A phenylalanine stands among the alanines and polar side chains of a helical surface on the target, a YciI-like protein from Neobacillus. A 91-residue minibinder faces this surface with its β-strands.

Target sequence: MEQLYFLETAIPKKENWLQNMTEEEKAVMAQHFAYVNQLFSEGKIFFSGACTDGAMGIIIYQAESYESAFEMFQNDPLVKSGITNTDLHPFKAGHMQ

Starting binder: MKRVRTDDGVVYYDDLELDDGSEVLVSLSAVKVSPDSDDYRVNFSGMDPYGDQLYLSVIVDGELSEEEYEELLEELAEIAREFFDELRRRR

Predicted starting complex, target first:
């Protein structure tokens, strides 16, 4: 089975967002972490991380199709809440160590 | 200690204040390993406001009670606080 890769980006709507989250936003982030951690343990996430300057967070899904990745993207609590600007893009890795 | 219910279960979370005054968001959740398993995967994570992250995943036999998950989060949170304080000292 060939695995394809899809990039989710999450870009804050506010400056210094990670330092200034509201209680509602923290609850969404906790749900987001739980979701990402579970998908990672199921082998659905190839890579995830966040820019240390706060520019964006990313998730790279492993999936057999765009439709499968989009379903995972739509179910991300961060995406559902709208507290960040989120997008999903087909992705190919160029280099890895 | 705070809780939020999701389609997949309950997420337990809290804010920890580090020695330098910054905060770490910690969370804990658990999901069955598979529909036919008695094992649960317990996931714990912490993130500081600079993007440093801690992630722990363990498999336990059987479901813990709500009180047991809360106690586990408290214990892991204290360990995480000490770990993040050490990371901050190196910066």
């Amino acid at each position: 089975m060939e695995q394809l890769y899809f990039l989710e980006t999450a870009i804050p709507k506010k400056e210094n967002w990670l330092q200034n989250m509201t209680e509602e936003e923290k609850a969404v982030m906790a749900q987001h972490f739980a979701y990402v951690n579970q998908l990672f343990s199921e082998g659905k996430i190839f890579f995830s991380g966040a820019c240390t300057d706060g520019a964006m967070g990313i998730i790279i899904y492993q999936a057999e199709s765009y439709e499968s990745a989009f379903e995972m993207f739509q179910n991300d609590p961060l995406v559902k809440s709208g507290i960040t600007n989120t997008d999903l893009h087909p992705f190919k890795a160029g280099h890895m160590q | 200690m705070k809780r939020v219910r999701t389609d997949d279960g309950v997420v337990y979370y809290d804010d920890l204040e580090l020695d330098d005054g910054s905060e770490v968001l910690v969370s804990l959740s658990a999901v069955k390993v598979s529909p036919d398993s008695d094992d649960y995967r317990v996931n714990f994570s912490g993130m500081d406001p600079y993007g440093d992250q801690l992630y722990l995943s363990v498999i336990v036999d059987g479901e813990l009670s709500e009180e047991e998950y809360e106690e586990l989060l408290e214990e892991l949170a204290e360990i995480a606080r000490e770990f993040f304080d050490e990371l901050r000292r190196r910066r």

Every structure and binding effect described here is computed, not measured. Substitutions are always in the binder, and each candidate is compared with the parent sequence, the best design up to that point.

## Candidate 1

Binder Tyr13 rests on target Ala27 and Ala30, binder Glu23 pairs with target Lys26, and binder Lys32 has no regular partner. With Tyr13→Arg, Glu23→Gln and Lys32→Arg, does binding remain the same?

No, predicted binding falls sharply, and no reliable pose emerges. Losing both an aromatic cover for the alanines and a salt bridge is a plausible cause.

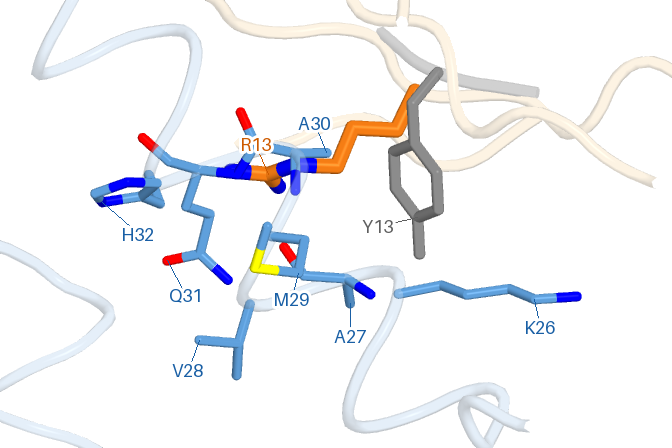
Tyr13→Arg, laid onto the parent's pose, with the old side chain gray, the new one orange, and target residues including Ala27 and Ala30 blue. In every panel, a dashed line is a polar contact in that particular model; the text counts only contacts that most of the models share.

## Candidate 2

Val11 sits against target Ala30 and Ala34. Does the Val11→Leu variant bind more or less avidly?

Less avidly, by prediction, and its placement is uncertain. Leucine is also hydrophobic, but lacks the β-branching that may suit this strand position.

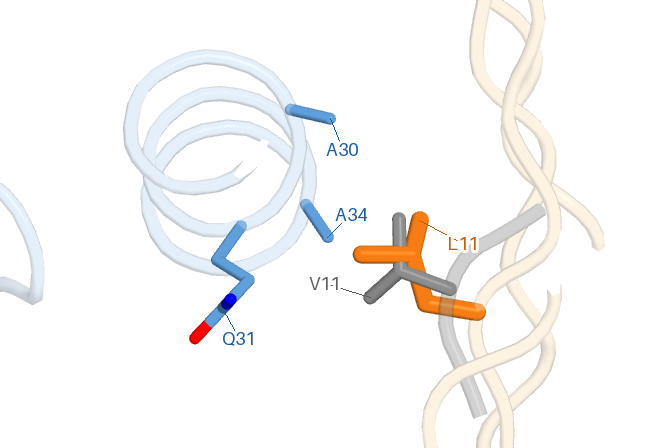
Val11→Leu with target Ala30, Gln31 and Ala34.

## Candidate 3

Leu25 touches target Lys26, Met29 and Phe33, while Pro49, in a loop, meets target Gln19 and makes a backbone hydrogen bond to it. Are Leu25→Gly and Pro49→Val a good idea?

A bad one: predicted binding drops steeply, leaving no dependable pose. Glycine removes a hydrophobic side chain and valine may loosen the loop, so either could be responsible.

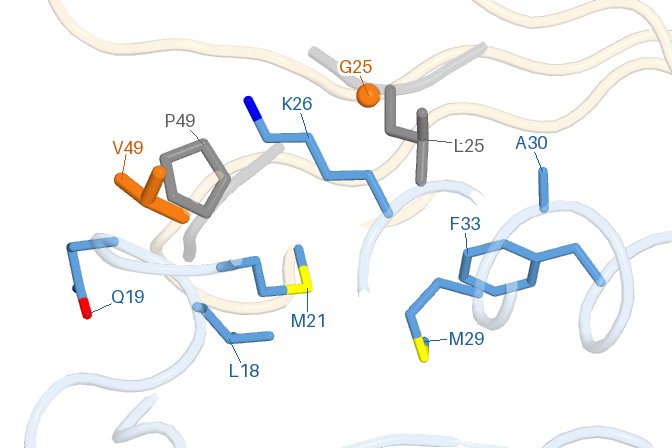
Pro49→Val and Leu25→Gly with target Gln19, Lys26, Met29 and Phe33.

## Candidate 4

Val4, on the first strand, leans on target Gln31. If Val4→Gln is the only difference, is binding unchanged?

No, it is expected to decrease, and the complex is not reliably modelled. Compact valine may fit against Gln31 better than a flexible polar chain does.

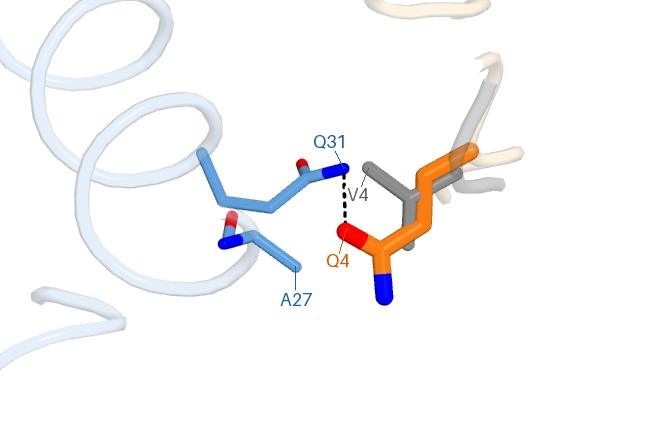
Val4→Gln with target Ala27 and Gln31.

## Candidate 5

Ser45 hydrogen-bonds to target Asn37, and Tyr55 lies against target Asn37 and Phe40. Do Ser45→Arg and Tyr55→Leu tighten or loosen binding?

They loosen it in the prediction, with no clear docking arrangement. Arginine may be too long for serine's place, although its effect cannot be separated from leucine's.

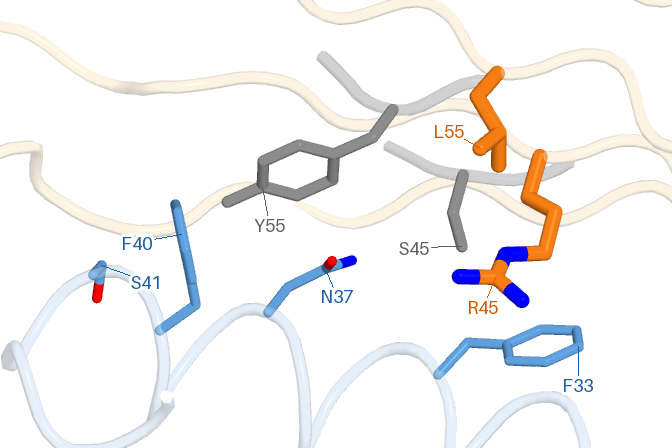
Ser45→Arg and Tyr55→Leu with target Phe33, Asn37 and Phe40.

## Candidate 6

Asn43, on the fourth strand, contacts target Asn37. Is Asn43→Lys good or bad for binding?

Bad, with a large predicted loss and no trustworthy pose. A long, positive side chain may fit poorly here, particularly with the binder's own Arg41 nearby.

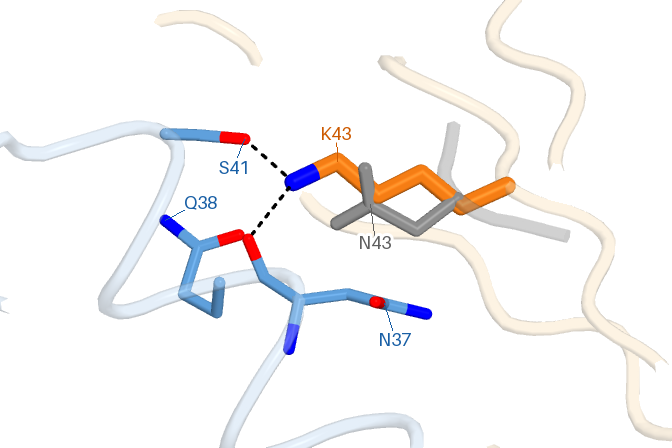
Asn43→Lys with target Asn37, Gln38 and Ser41.

## Candidate 7

Val31 meets target Gln38, Arg41 meets target Ser41, and Tyr55 covers target Asn37 and Phe40. Does binding hold with Val31→Thr, Arg41→Asn and Tyr55→Ile?

No, computed binding decreases. With several contacting residues changed and the pose unresolved, the cause remains open.

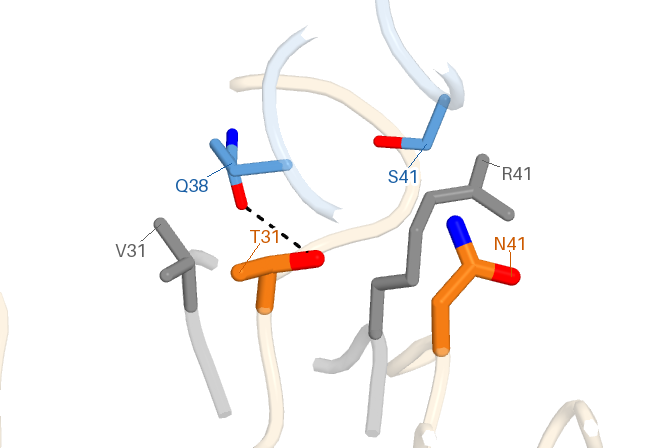
Val31→Thr and Arg41→Asn with target Gln38 and Ser41.

## Candidate 8

Tyr13 covers target Ala27 and Ala30, Gln53 grazes target Ala50, and loop residue Asp7 makes no lasting contact. Is a variant with Asp7→Gln, Tyr13→Ile and Gln53→Met more or less avid?

Less avid, as modelled, and it cannot be placed with confidence. Isoleucine may cover the alanines less well than a flat ring, though the other substitutions could contribute.

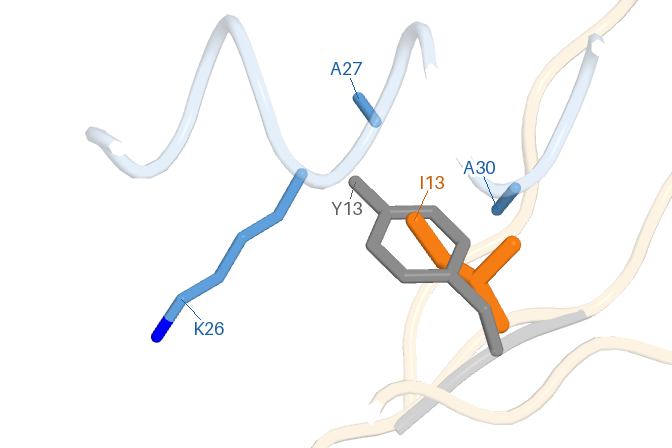
Tyr13→Ile with target Lys26, Ala27 and Ala30.

## Candidate 9

Val10 has no regular target partner, and Asn43 touches target Asn37. Are Val10→Ile and Asn43→Asp a good idea?

Yes, predicted affinity rises, and both enter the parent sequence. Ile10 stays out of contact, and Asp43 still touches Asn37. Binder Arg41 gains a hydrogen bond to target Gln38, while binder Val11 loses target Ala34. Aspartate may orient Arg41 where lysine would repel it, but Ile10 could also help by stabilizing its strand.

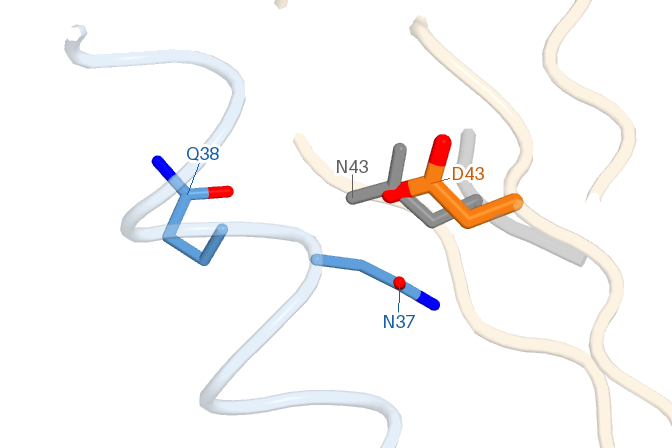
Asn43→Asp with target Asn37 and Gln38.

## Candidate 10

Val4 contacts target Gln31, Ser45 touches target Phe33 and hydrogen-bonds to target Asn37, and Asp48 brushes target Leu18. Would binding stay the same with Val4→His, Ser45→Leu and Asp48→Asn?

No, it is predicted to fall greatly, and no convincing pose appears. Leucine cannot make serine's side-chain hydrogen bond, which may account for part of the loss.

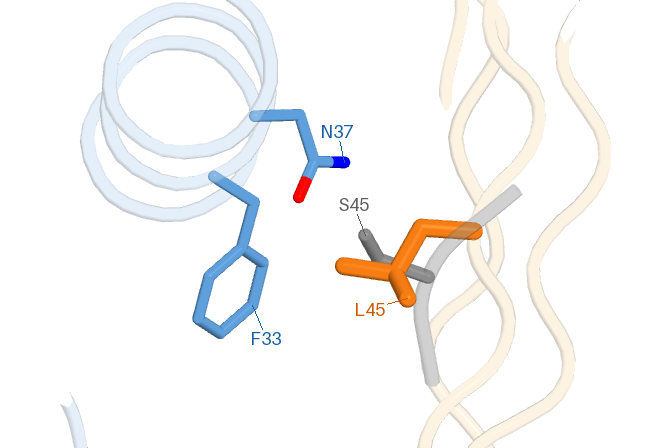
Ser45→Leu with target Phe33 and Asn37.

## Candidate 11

Tyr13 now spans target Lys26, Ala27 and Ala30, Ser29 just reaches target Ala34, and Met47 contacts target Met29 and Phe33. Do Tyr13→Phe, Ser29→Gln and Met47→Tyr make binding stronger or weaker?

Weaker, by prediction. Phe13 keeps the same partners, Gln29 settles against Ala34, and Tyr47 touches target Leu18 and Phe33. However, binder Leu25 loses target Phe33 and binder Arg41 loses target Ser41, suggesting that added bulk disturbs the fit elsewhere.

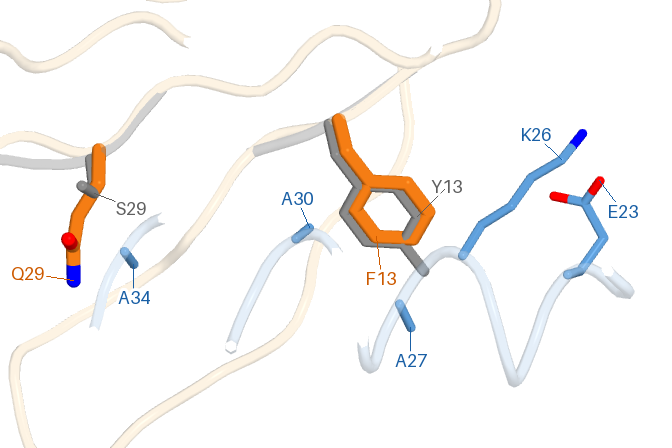
Tyr13→Phe and Ser29→Gln with target Lys26, Ala27, Ala30 and Ala34.

## Candidate 12

Leu25 touches target Lys26 and Phe33, Ser29 skims target Ala34, and Met47 meets target Met29 and Phe33. Are Leu25→Thr, Ser29→Arg and Met47→Phe helpful or harmful?

Very harmful to predicted binding, and the pose is undetermined. Reshaping two hydrophobic partners of Phe33 may spoil the packing, and arginine may crowd Ala34.

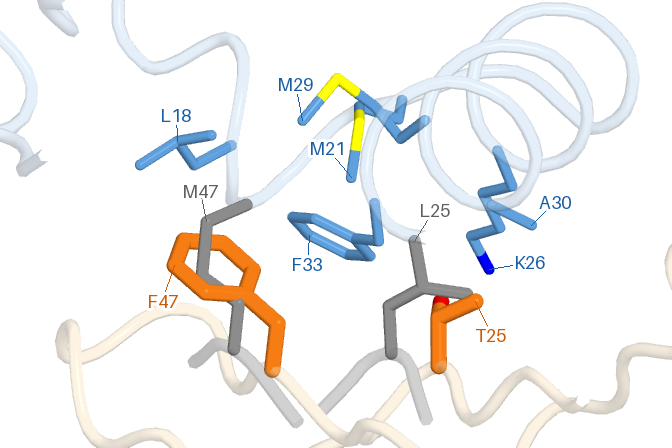
Met47→Phe and Leu25→Thr with target Lys26, Met29 and Phe33.

## Candidate 13

Leu25 lies against target Lys26 and Phe33, and Tyr55 against target Asn37 and Phe40. If Leu25→Arg and Tyr55→Leu are the only differences, is binding preserved?

No, modelled binding is far weaker, and the binder sits differently. Arg25 forms a salt bridge with target Glu23 but approaches the positive Lys26, while Leu55 retains only Asn37. The new charge pair probably fails to repay the repulsion and lost hydrophobic contact.

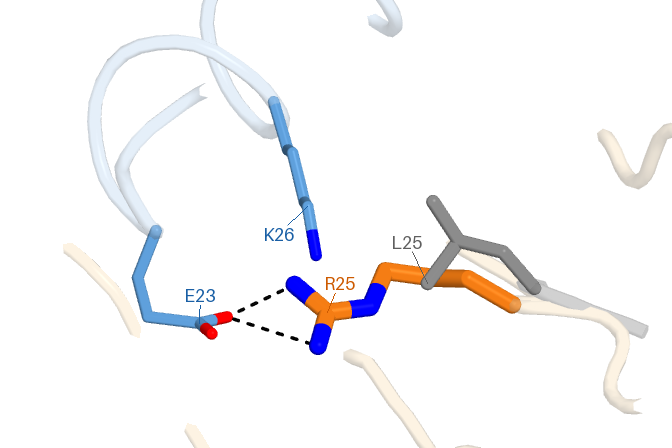
Leu25→Arg with target Glu23 and Lys26, the old binder laid onto the new pose.

## Candidate 14

Asp48, on the fourth strand, only brushes target Leu18. Does the Asp48→Glu variant bind more or less avidly?

Far less avidly, according to the prediction. Glu48 makes no consistent target contact, and the contacts do not explain so large a loss. The shorter aspartate may support the adjoining binder loop.

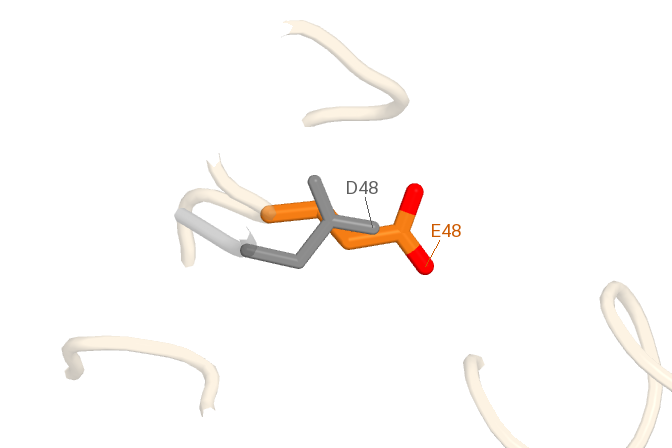
Asp48→Glu, with no target residue near enough to be drawn.

## Candidate 15

Tyr55, on the fifth strand, rests on target Asn37 and Phe40. Is Tyr55→Asn a good or bad idea?

A good one: computed affinity rises, and Asn55 joins the parent sequence. It only grazes Asn37, while target Leu18 trades contact with binder Pro49 for binder Met47. Removing the ring may let the sheet settle better. Leucine and isoleucine also remove it, but appear only alongside other substitutions, so the role of polarity is unclear.

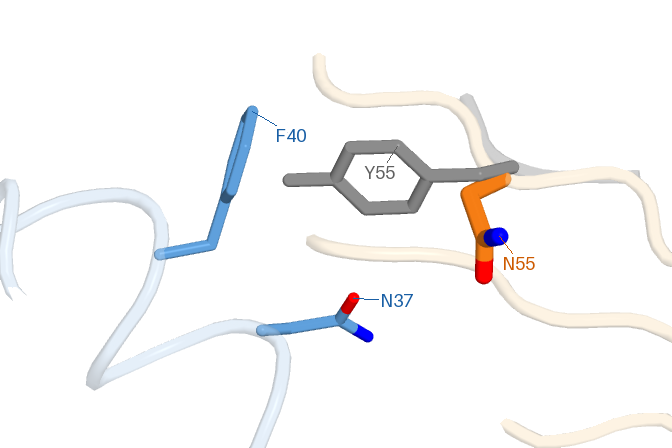
Tyr55→Asn with target Asn37 and Phe40.

## Candidate 16

Met1 has no stable contact, Lys2 forms a salt bridge with target Glu23, and Gly51 skims target Leu18 and Ala50. Do Met1→Val, Lys2→Arg and Gly51→Ala leave binding the same?

No, predicted binding increases, and all three are carried forward. Val1 remains out of contact, Arg2 keeps the salt bridge despite nearing target Lys26, and Ala51 nestles against Ala50. Binder Met47 loses target Leu18 and Met29. Alanine's methyl group may fill a small gap, but its contribution is not isolated.

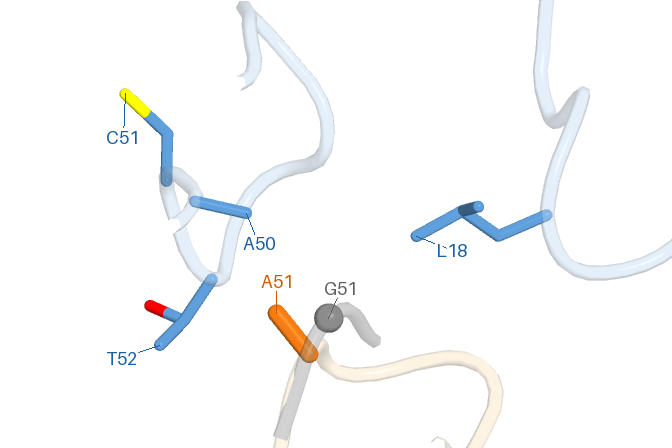
Gly51→Ala with target Leu18, Ala50, Cys51 and Thr52.

## Candidate 17

Ser27 touches target Ala30, while Gln53 now has no regular partner. Do Ser27→Ala and Gln53→Glu make the binder more or less avid?

It is predicted to be about equally avid, so the parent sequence stays. Ala27 keeps the Ala30 contact, Glu53 remains unengaged, and binder Met47 regains target Met29. Either small side chain seems to fit binder position 27.

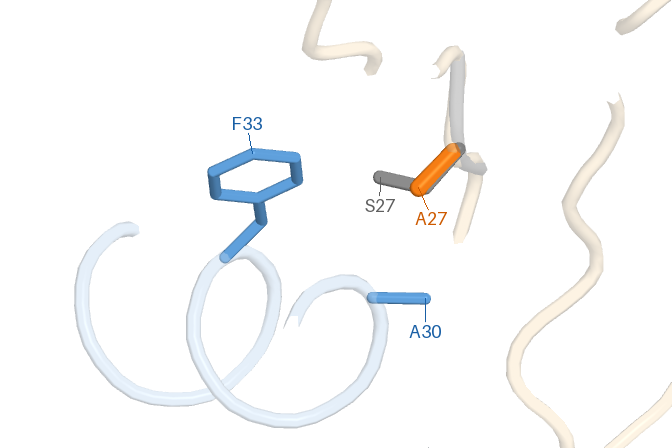
Ser27→Ala with target Ala30 and Phe33.

## Candidate 18

Val11 contacts target Ala30, and Ala77, in the binder's helix, has no steady partner. Are Val11→Ile and Ala77→Ser good or bad for binding?

Neither, really: predicted binding holds about steady, and neither is kept. Ile11 reaches target Ala30, Gln31 and Ala34, while Ser77 stays out of contact. Isoleucine shares valine's β-branching, which may explain why it is tolerated better than leucine.

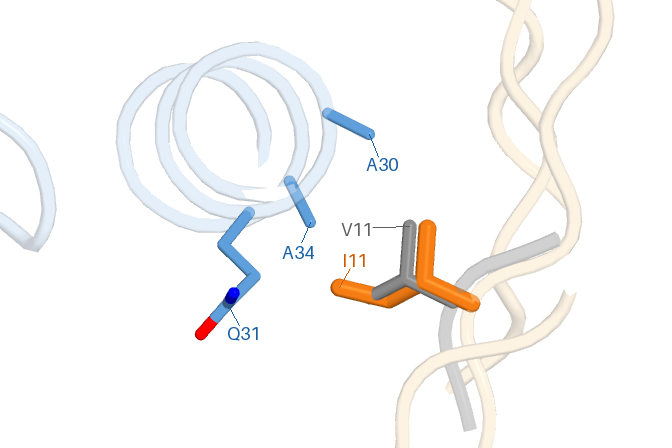
Val11→Ile with target Ala30, Gln31 and Ala34.

## The resulting design

Candidate 16 is the best overall and is predicted to bind far better than the start. It carries Met1→Val, Lys2→Arg, Val10→Ile, Asn43→Asp, Gly51→Ala and Tyr55→Asn.

Final binder: VRRVRTDDGIVYYDDLELDDGSEVLVSLSAVKVSPDSDDYRVDFSGMDPYADQLNLSVIVDGELSEEEYEELLEELAEIAREFFDELRRRR

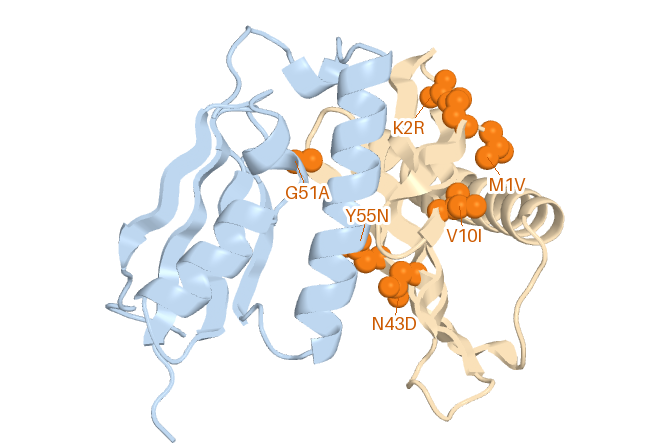
The final complex, with the target pale blue, the binder pale orange, and side chains that differ from the start as orange spheres.

The predictions favor a sheet that fits closely against the target helix. Binder Leu25, Ser45 and Met47 surround target Phe33, with the serine also hydrogen-bonding to target Asn37. Target Ala30 suits an aromatic ring at binder position 13, a β-branched residue at 11 and a small one at 27, while target Gln31 suits the compact binder Val4.

Around this center, binder Arg2 pairs with target Glu23, binder Asp15 and Glu23 pair with target Lys26, and binder Arg41 hydrogen-bonds to target Gln38 and Ser41. Binder Pro49 and Ala51 meet the target's loops. The favored binder also has aspartate at 43 and 48, and asparagine rather than tyrosine at 55.

The predictions argue directly against glutamine at binder position 4, leucine at 11, lysine at 43 and glutamate at 48. Less certainly, because the evidence comes from combined substitutions, they discourage replacing Leu25, removing the ring at 13, or adding bulk at 29, 45 and 47.